The target is a DUF6932 family protein from Rhodococcus, possibly a single domain of it: MTHTETGDLLLTPGRVRMPIEQVCDVWGFNEHRRELFKELETYLRLISKIITIEAYWLSGTLLTDKEFPSDVDVVLVINDELIENLAGGAKLLVTAEGLQELADRRRLRIDGYILPWMVRPSVAYQAKDEKYLLARGYWDDFWMRLRSVPKGETPVRTCALPRRGYVEVIVNGYR

The starting binder is a nanobody of 113 residues: QVQLQESGGGLVQPGGSLRLSCAASGTDYDSANVGWYRQAPGKERELVASIAFDIFPSYAESVEGRFTISRDNVKNTLYLQMNSLKPEDTAMYYCRDELSGSWGQGTQVTVSS

Structure prediction before any mutation:
Amino acid sequence: MTHTETGDLLLTPGRVRMPIEQVCDVWGFNEHRRELFKELETYLRLISKIITIEAYWLSGTLLTDKEFPSDVDVVLVINDELIENLAGGAKLLVTAEGLQELADRRRLRIDGYILPWMVRPSVAYQAKDEKYLLARGYWDDFWMRLRSVPKGETPVRTCALPRRGYVEVIVNGYR
Amino acid sequence: QVQLQESGGGLVQPGGSLRLSCAASGTDYDSANVGWYRQAPGKERELVASIAFDIFPSYAESVEGRFTISRDNVKNTLYLQMNSLKPEDTAMYYCRDELSGSWGQGTQVTVSS
Repeated sequence: MTHTETGDLLLTPGRVRMPIEQVCDVWGFNEHRRELFKELETYLRLISKIITIEAYWLSGTLLTDKEFPSDVDVVLVINDELIENLAGGAKLLVTAEGLQELADRRRLRIDGYILPWMVRPSVAYQAKDEKYLLARGYWDDFWMRLRSVPKGETPVRTCALPRRGYVEVIVNGYR
Repeated sequence: QVQLQESGGGLVQPGGSLRLSCAASGTDYDSANVGWYRQAPGKERELVASIAFDIFPSYAESVEGRFTISRDNVKNTLYLQMNSLKPEDTAMYYCRDELSGSWGQGTQVTVSS
């Protein structure tokens, strides 16, 4: 299976804020894709019963002209204090592993990840900020990548370049 | 508002079993993160078991292997099956909907010879 994609539906590099309705209008051009967006809606609704989602970032082959993407890649942006206050089963669920189990059990084709959003009023860098800044930078970088070689081949430099944009959808807003 | 009503408590001998129920009403609310707490006299209320949806039950160490949390989504009812009961399990048991923060009124469990 090749992961090399090109097409008229690539965003220019950057994080592009867009309402989910517009995302569906642009990339929901066949029934398979509309089913993926409905599954994403279900996935987000379920998680919202557990914890408030501030925003989410979409990328992957869903945001290309590929006819049949296999899944939806999503980063959930969630207030870090709300994550820290979770207990019991909810704490287990709101992890990469728990989100995968939720998706599997509900037969939702969603690859979900969590970016804890740290509210920091100070602009001065602190050592405690490092993990947050690295994670934020990681997703910003990774979400702008577009595979330029077939699956299984050694990645090349162009696989790491910022060759496409990704979408930010606001839900409850950054807090 | 979510309203929660516990039932199923009572007096049992050590080693016995009880099944607690928590009926939820407020029909426009779908509780996905629910738990059982208990409070013994003179102690703080403690989390005993919780479940997010039907995926990850979590138990306090003191009840692991003896208690089982489950829920019936059709009846909107949360259950706690308590086996191998010990005197230290004696407490008022409460259910809680974690999202709304609502508590039930509690049901007494007394384990005594």

The site comprises the target's helical residues L46, K49, I50, G89, A90, L92, L93, G98, E101, L102, R105 and R106, together with loop residues A87 and G88. It mixes hydrophobic side chains, glycines and charges. The nanobody, numbered sequentially rather than by an antibody scheme, meets it through CDR2, with additional contacts from CDR1 and CDR3.

All structures here are computed, as is every verdict on whether binding rises, falls or stays level; nothing is measured. Each step mutates the binder and compares the result with the parent sequence, meaning the best design up to that point.

We begin with D54S in CDR2. Binding-wise, the variant is predicted to be impaired. Aspartate forms a salt bridge with target R106, whereas the neutral serine finds no stable partner. Binder D30 also loses its packing and salt bridge with target K49, so the cost may come from both places.

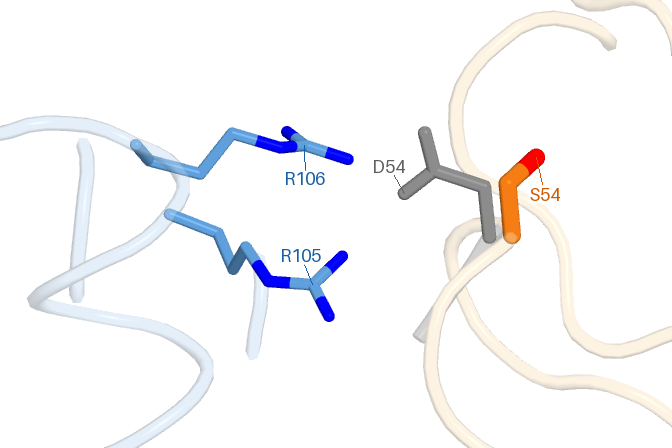
D54S is shown with target R105 and R106, the old side chain in gray, the new one in orange and target residues in blue. Only one of the repeated predictions is pictured each time, with dashes for its possible hydrogen bonds; only those that persist from model to model count as bonds in the text.

Due to the next mutation, S50L in CDR2, the modelled interaction is severely undermined. Serine donates a hydrogen bond to the backbone of target G89. Leucine cannot do so and probably crowds this close approach, although the variant has no reliable placement on the target to inspect.

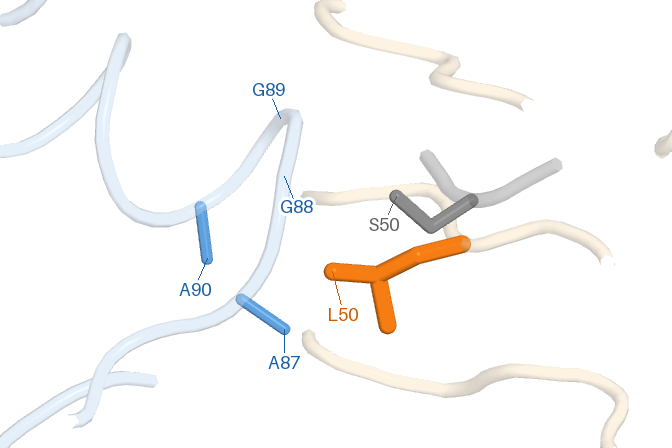
S50L is shown with target A87, G88, G89 and A90.

The D30S/S58D mutant should bind the target much less avidly than the parent sequence. In CDR1, residue 30 gives up its salt bridge and packing with target K49 and only grazes R106. In CDR2, residue 58 keeps its contact with target G88 and adds L92, but a carboxylate there has no positive partner. Either mutation could be responsible.

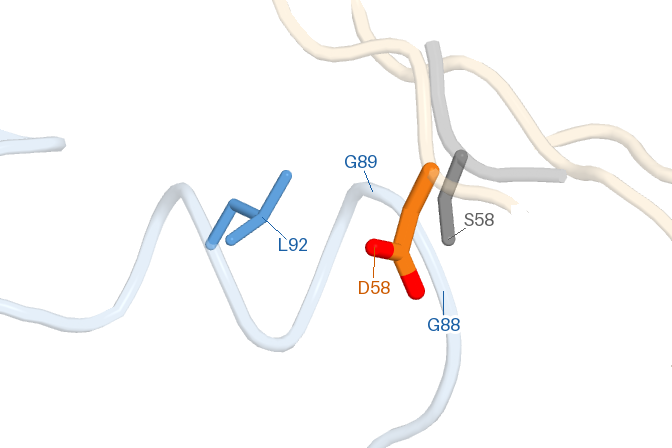
S58D is shown with target G88, G89 and L92.

Carrying N33I and S50L, the nanobody is expected to be a far weaker binder. The parent's N33, in CDR1, rests against target I50, which might seem to suit isoleucine, but no dependable complex emerges. Since S50L has that effect alone, we learn only that N33I does not rescue it.

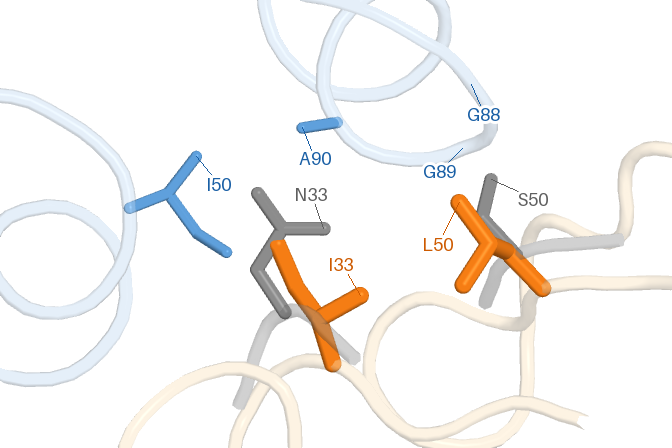
N33I and S50L are shown with target I50, G88, G89 and A90.

For the single D30S variant, the predicted affinity declines. A backbone hydrogen bond to target R106 replaces the packing and salt bridge with K49, apparently a poor exchange. The drop is smaller than with D30S/S58D, suggesting that S58D adds a penalty of its own.

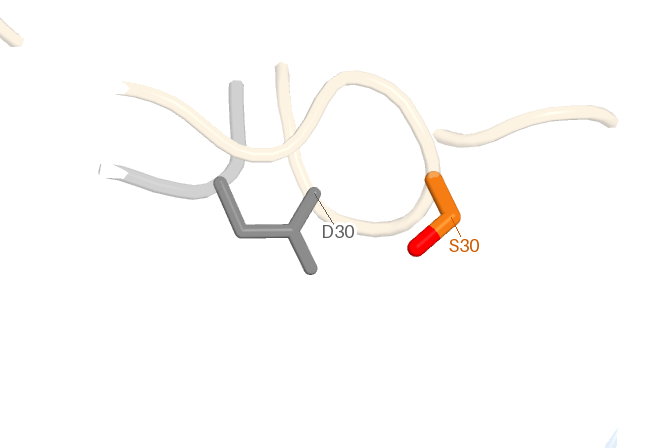
D30S is shown with the old binder laid onto the new pose and no target residue near enough to draw.

Per the model, binding after S50G and D54Q moves sharply downward. Glycine removes the hydroxyl that bonds to target G89, and glutamine removes the charge that pairs with target R106. The variant's position on the target is uncertain, and we cannot apportion the loss.

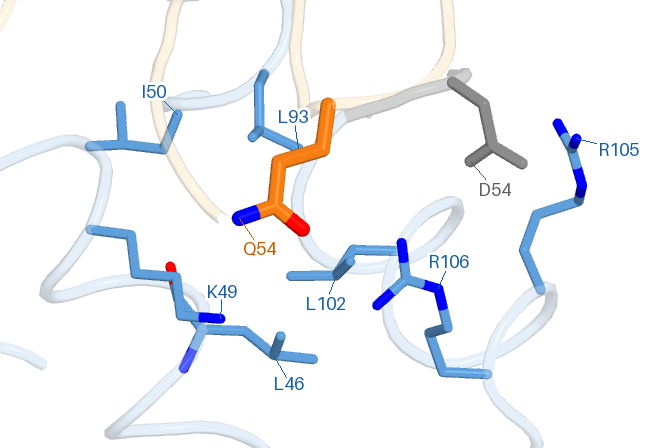
D54Q is shown with the variant laid onto the earlier design's pose, near target L46, K49, I50, L93, L102, R105 and R106.

Binding-wise, the A32L/F56L variant is computed to be impaired. In CDR1, alanine lies against target K49, but leucine makes no lasting contact. In CDR2, the F56 ring spans target G89, L92, L93, G98 and E101, while leucine misses both glycines. A flat ring plausibly covers their exposed backbone better, though the two mutations are not separated here.

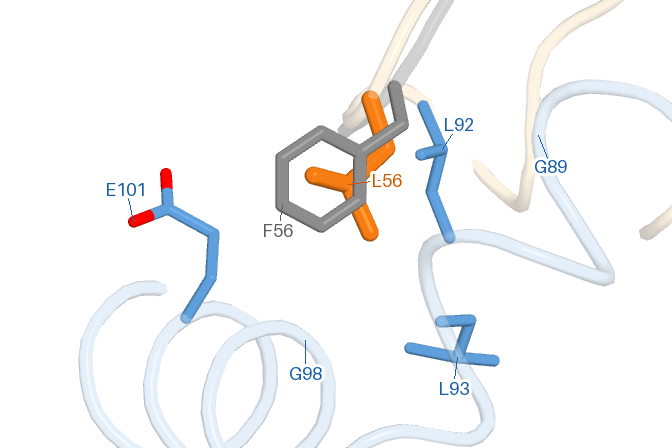
F56L is shown with target G89, L92, L93, G98 and E101.

Due to D30S and F56W, the predicted interaction is badly undermined, and the binder no longer settles into a trustworthy pose. D30S alone is less damaging, so tryptophan probably contributes. Its double ring may be too large for the space phenylalanine fills beside target L92 and L93.

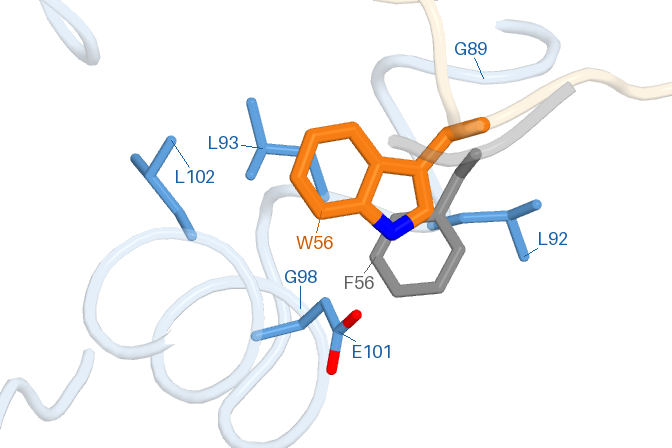
F56W is shown with target G89, L92, L93, G98, E101 and L102.

The F53L mutant, altered in CDR2, should bind more avidly than the parent sequence. Leucine retains all of phenylalanine's hydrophobic partners, target L46, I50, L93 and L102, and the residue gains a backbone hydrogen bond to target R106. The smaller side chain may let the loop sit better while still filling this patch. F53L enters the parent sequence.

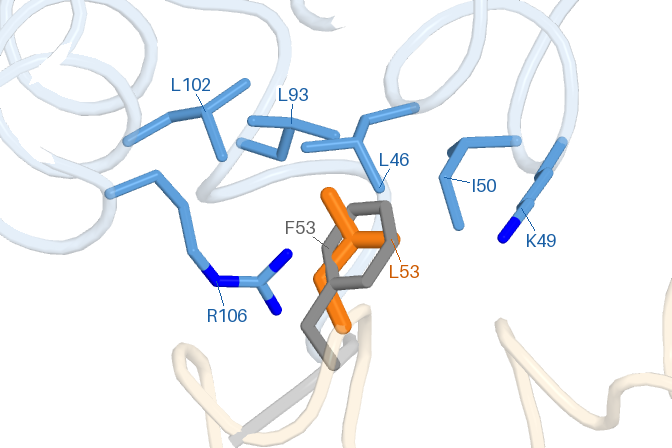
F53L is shown with target L46, K49, I50, L93, L102 and R106.

Carrying I55L and L99R, the design is predicted to be a stronger binder than its parent. Residue 55 in CDR2 lies against target L102 and R105 both before and after, and residue 99 in CDR3 only brushes target K49 in either form. These contacts neither explain the gain nor identify its source. Both mutations are kept.

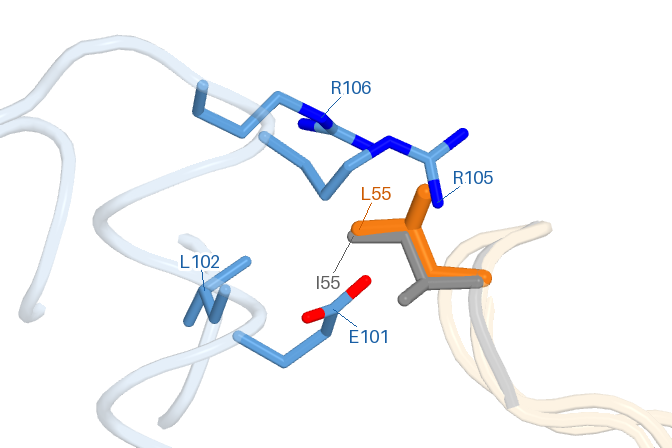
I55L is shown with target E101, L102, R105 and R106.

For the A32M variant, the computed affinity holds roughly steady. Methionine leans on target K49 just as alanine does, and its extra length finds no new partner. The parent sequence keeps A32.

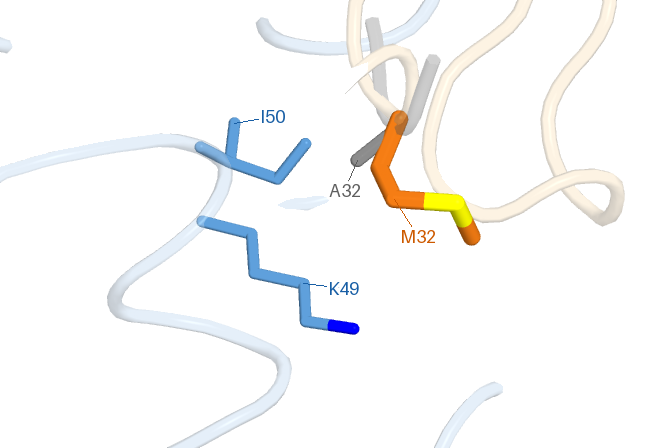
A32M is shown with target K49 and I50.

Per the model, binding after L53D and F56L moves far downward. Residue 53 trades its hydrophobic cluster and backbone hydrogen bond for a salt bridge with target R106, while residue 56 loses target G89, G98 and L102. Contacts appear elsewhere, including binder D54's salt bridge with R106 and a backbone hydrogen bond from binder A32 to target K49. They seem unable to offset so much lost packing.

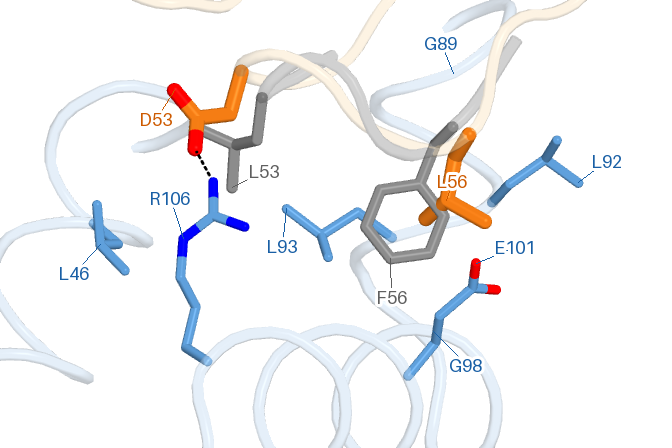
F56L and L53D are shown with target L46, G89, L92, L93, G98, E101 and R106.

Binding-wise, the S31P/P57I variant is predicted to be improved. Residue 31 in CDR1 has no consistent target contact in either form, and residue 57 in CDR2 stays in marginal contact with target L92. Binder L55, however, now reaches target E101. Proline restricts the backbone, so adding one and removing another may adjust the loops, but neither mutation can be credited alone. Both join the parent sequence.

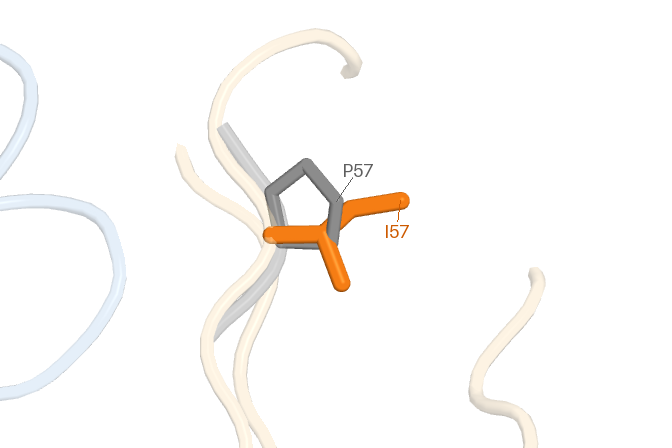
P57I is shown with no target residue close enough to draw.

Due to L53D alone, the modelled interaction is undermined. Aspartate keeps the backbone hydrogen bond to target R106 and adds a salt bridge, but abandons L46, I50, L93 and L102. The binder's D30 loses its salt bridge and its L55 loses target E101, while its R99 gains hydrogen bonds to target S48 and T52. The new polar contacts appear to be worth less than what leucine provides.

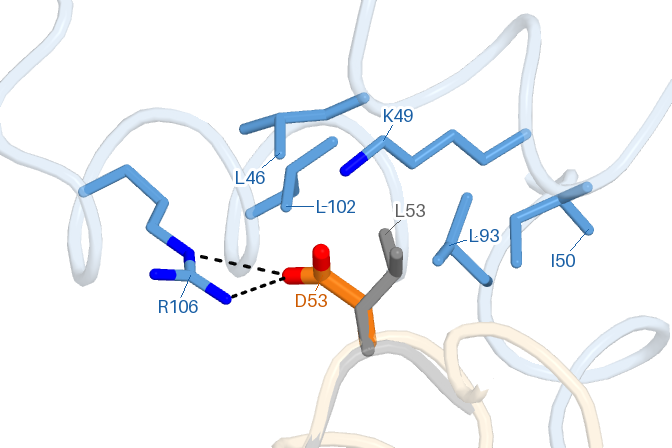
L53D is shown with target L46, K49, I50, L93, L102 and R106.

The F56Q/R99V mutant should bind far less avidly than the parent sequence. Glutamine still touches target G89, L92 and L93 and hydrogen-bonds to E101, but loses G98 and L102. Valine only skims target K49, against which the parent's R99 now rests. A polar amide is a likely misfit among leucines, although R99V may share the blame.

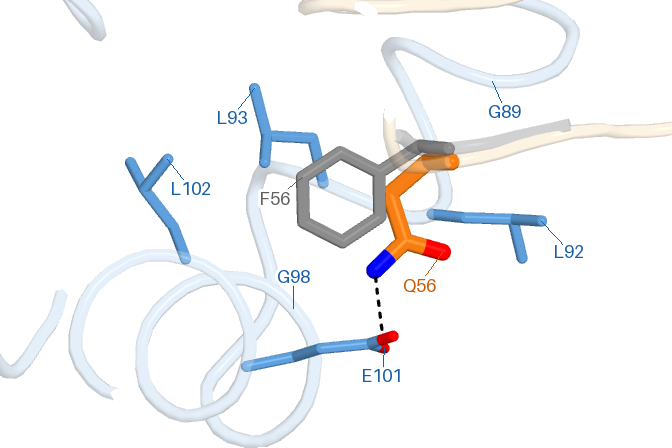
F56Q is shown with target G89, L92, L93, G98, E101 and L102.

Carrying S50T and L55W, the nanobody is expected to bind much more weakly. Threonine preserves the hydrogen bond to target G89 and adds contact with G88. Tryptophan keeps target L102 and R105 but exchanges E101 for R106. Binder L53 loses both L102 and its hydrogen bond to R106, and framework L47 loses target A87. Added bulk at either position may be displacing CDR2.

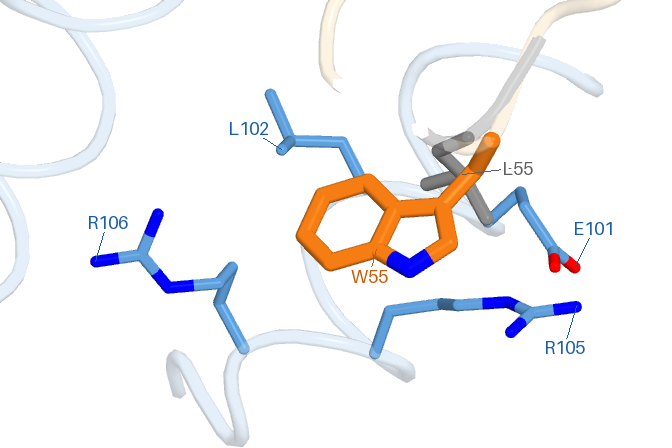
L55W is shown with target E101, L102, R105 and R106.

For the D30E/N33T variant, the predicted affinity declines. Glutamate preserves the charge, yet loses the salt bridge and hardly reaches target K49. Threonine makes only glancing contact with target I50 and A90. Binder L53 also loses target L93, and binder L55 loses E101. Side-chain geometry in CDR1 seems to matter, though the mutations' separate effects are unknown.

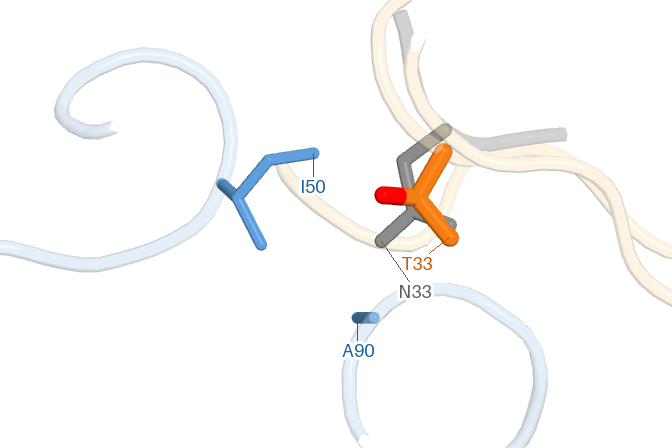
N33T is shown with target I50 and A90.

Per the model, binding after A32W and R99Q moves downward. Tryptophan contacts only target K49, as alanine does, while glutamine falls away from that lysine and binder D30 stops packing against it. Either the added bulk or the loss of arginine could be disturbing this cluster.

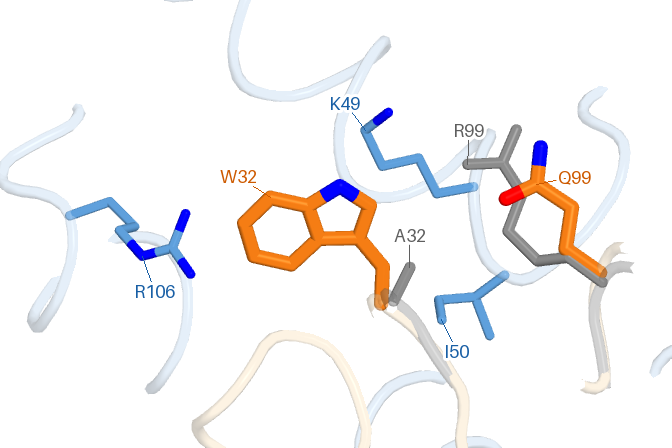
A32W and R99Q are shown with target K49, I50 and R106.

The best design overall carries S31P, F53L, I55L, P57I and L99R. It is predicted to bind far better than the starting nanobody, with a confidently modelled interface.

Its sequence is: QVQLQESGGGLVQPGGSLRLSCAASGTDYDPANVGWYRQAPGKERELVASIALDLFISYAESVEGRFTISRDNVKNTLYLQMNSLKPEDTAMYYCRDERSGSWGQGTQVTVSS

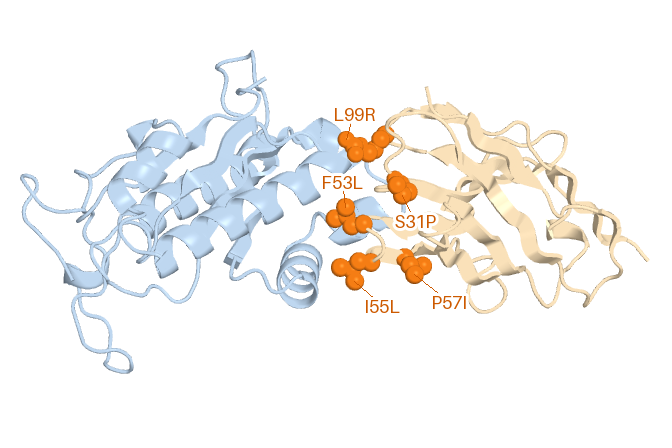
The whole final complex is shown with the target in pale blue, the binder in pale orange and the side chains that differ from the start as orange spheres.

For this target, the predictions favor a closely fitted hydrophobic CDR2. Binder position 53 wants leucine against target L46, I50, L93 and L102, in preference to phenylalanine or aspartate. Position 56 does best as phenylalanine, spread across target G89, L92, L93, G98, E101 and L102; every replacement fares worse, though each comes with a second mutation. Leucine suits position 55, beside target E101, L102 and R105.

Around this core, the predictions favor small serines at binder positions 50 and 58, facing target G89 and G88, and N33 against target I50. Binder D30 should pair with target K49, flanked by A32 and R99. D54 is preferred to serine, although its salt bridge is absent from the final model. P31 and I57 are favored as a pair, despite little direct contact.

The modelled results argue against bulk near the target's glycines, tryptophan at binder positions 32, 55 and 56, disturbing the salt bridge to target K49, and giving up hydrophobic packing to gain a polar contact.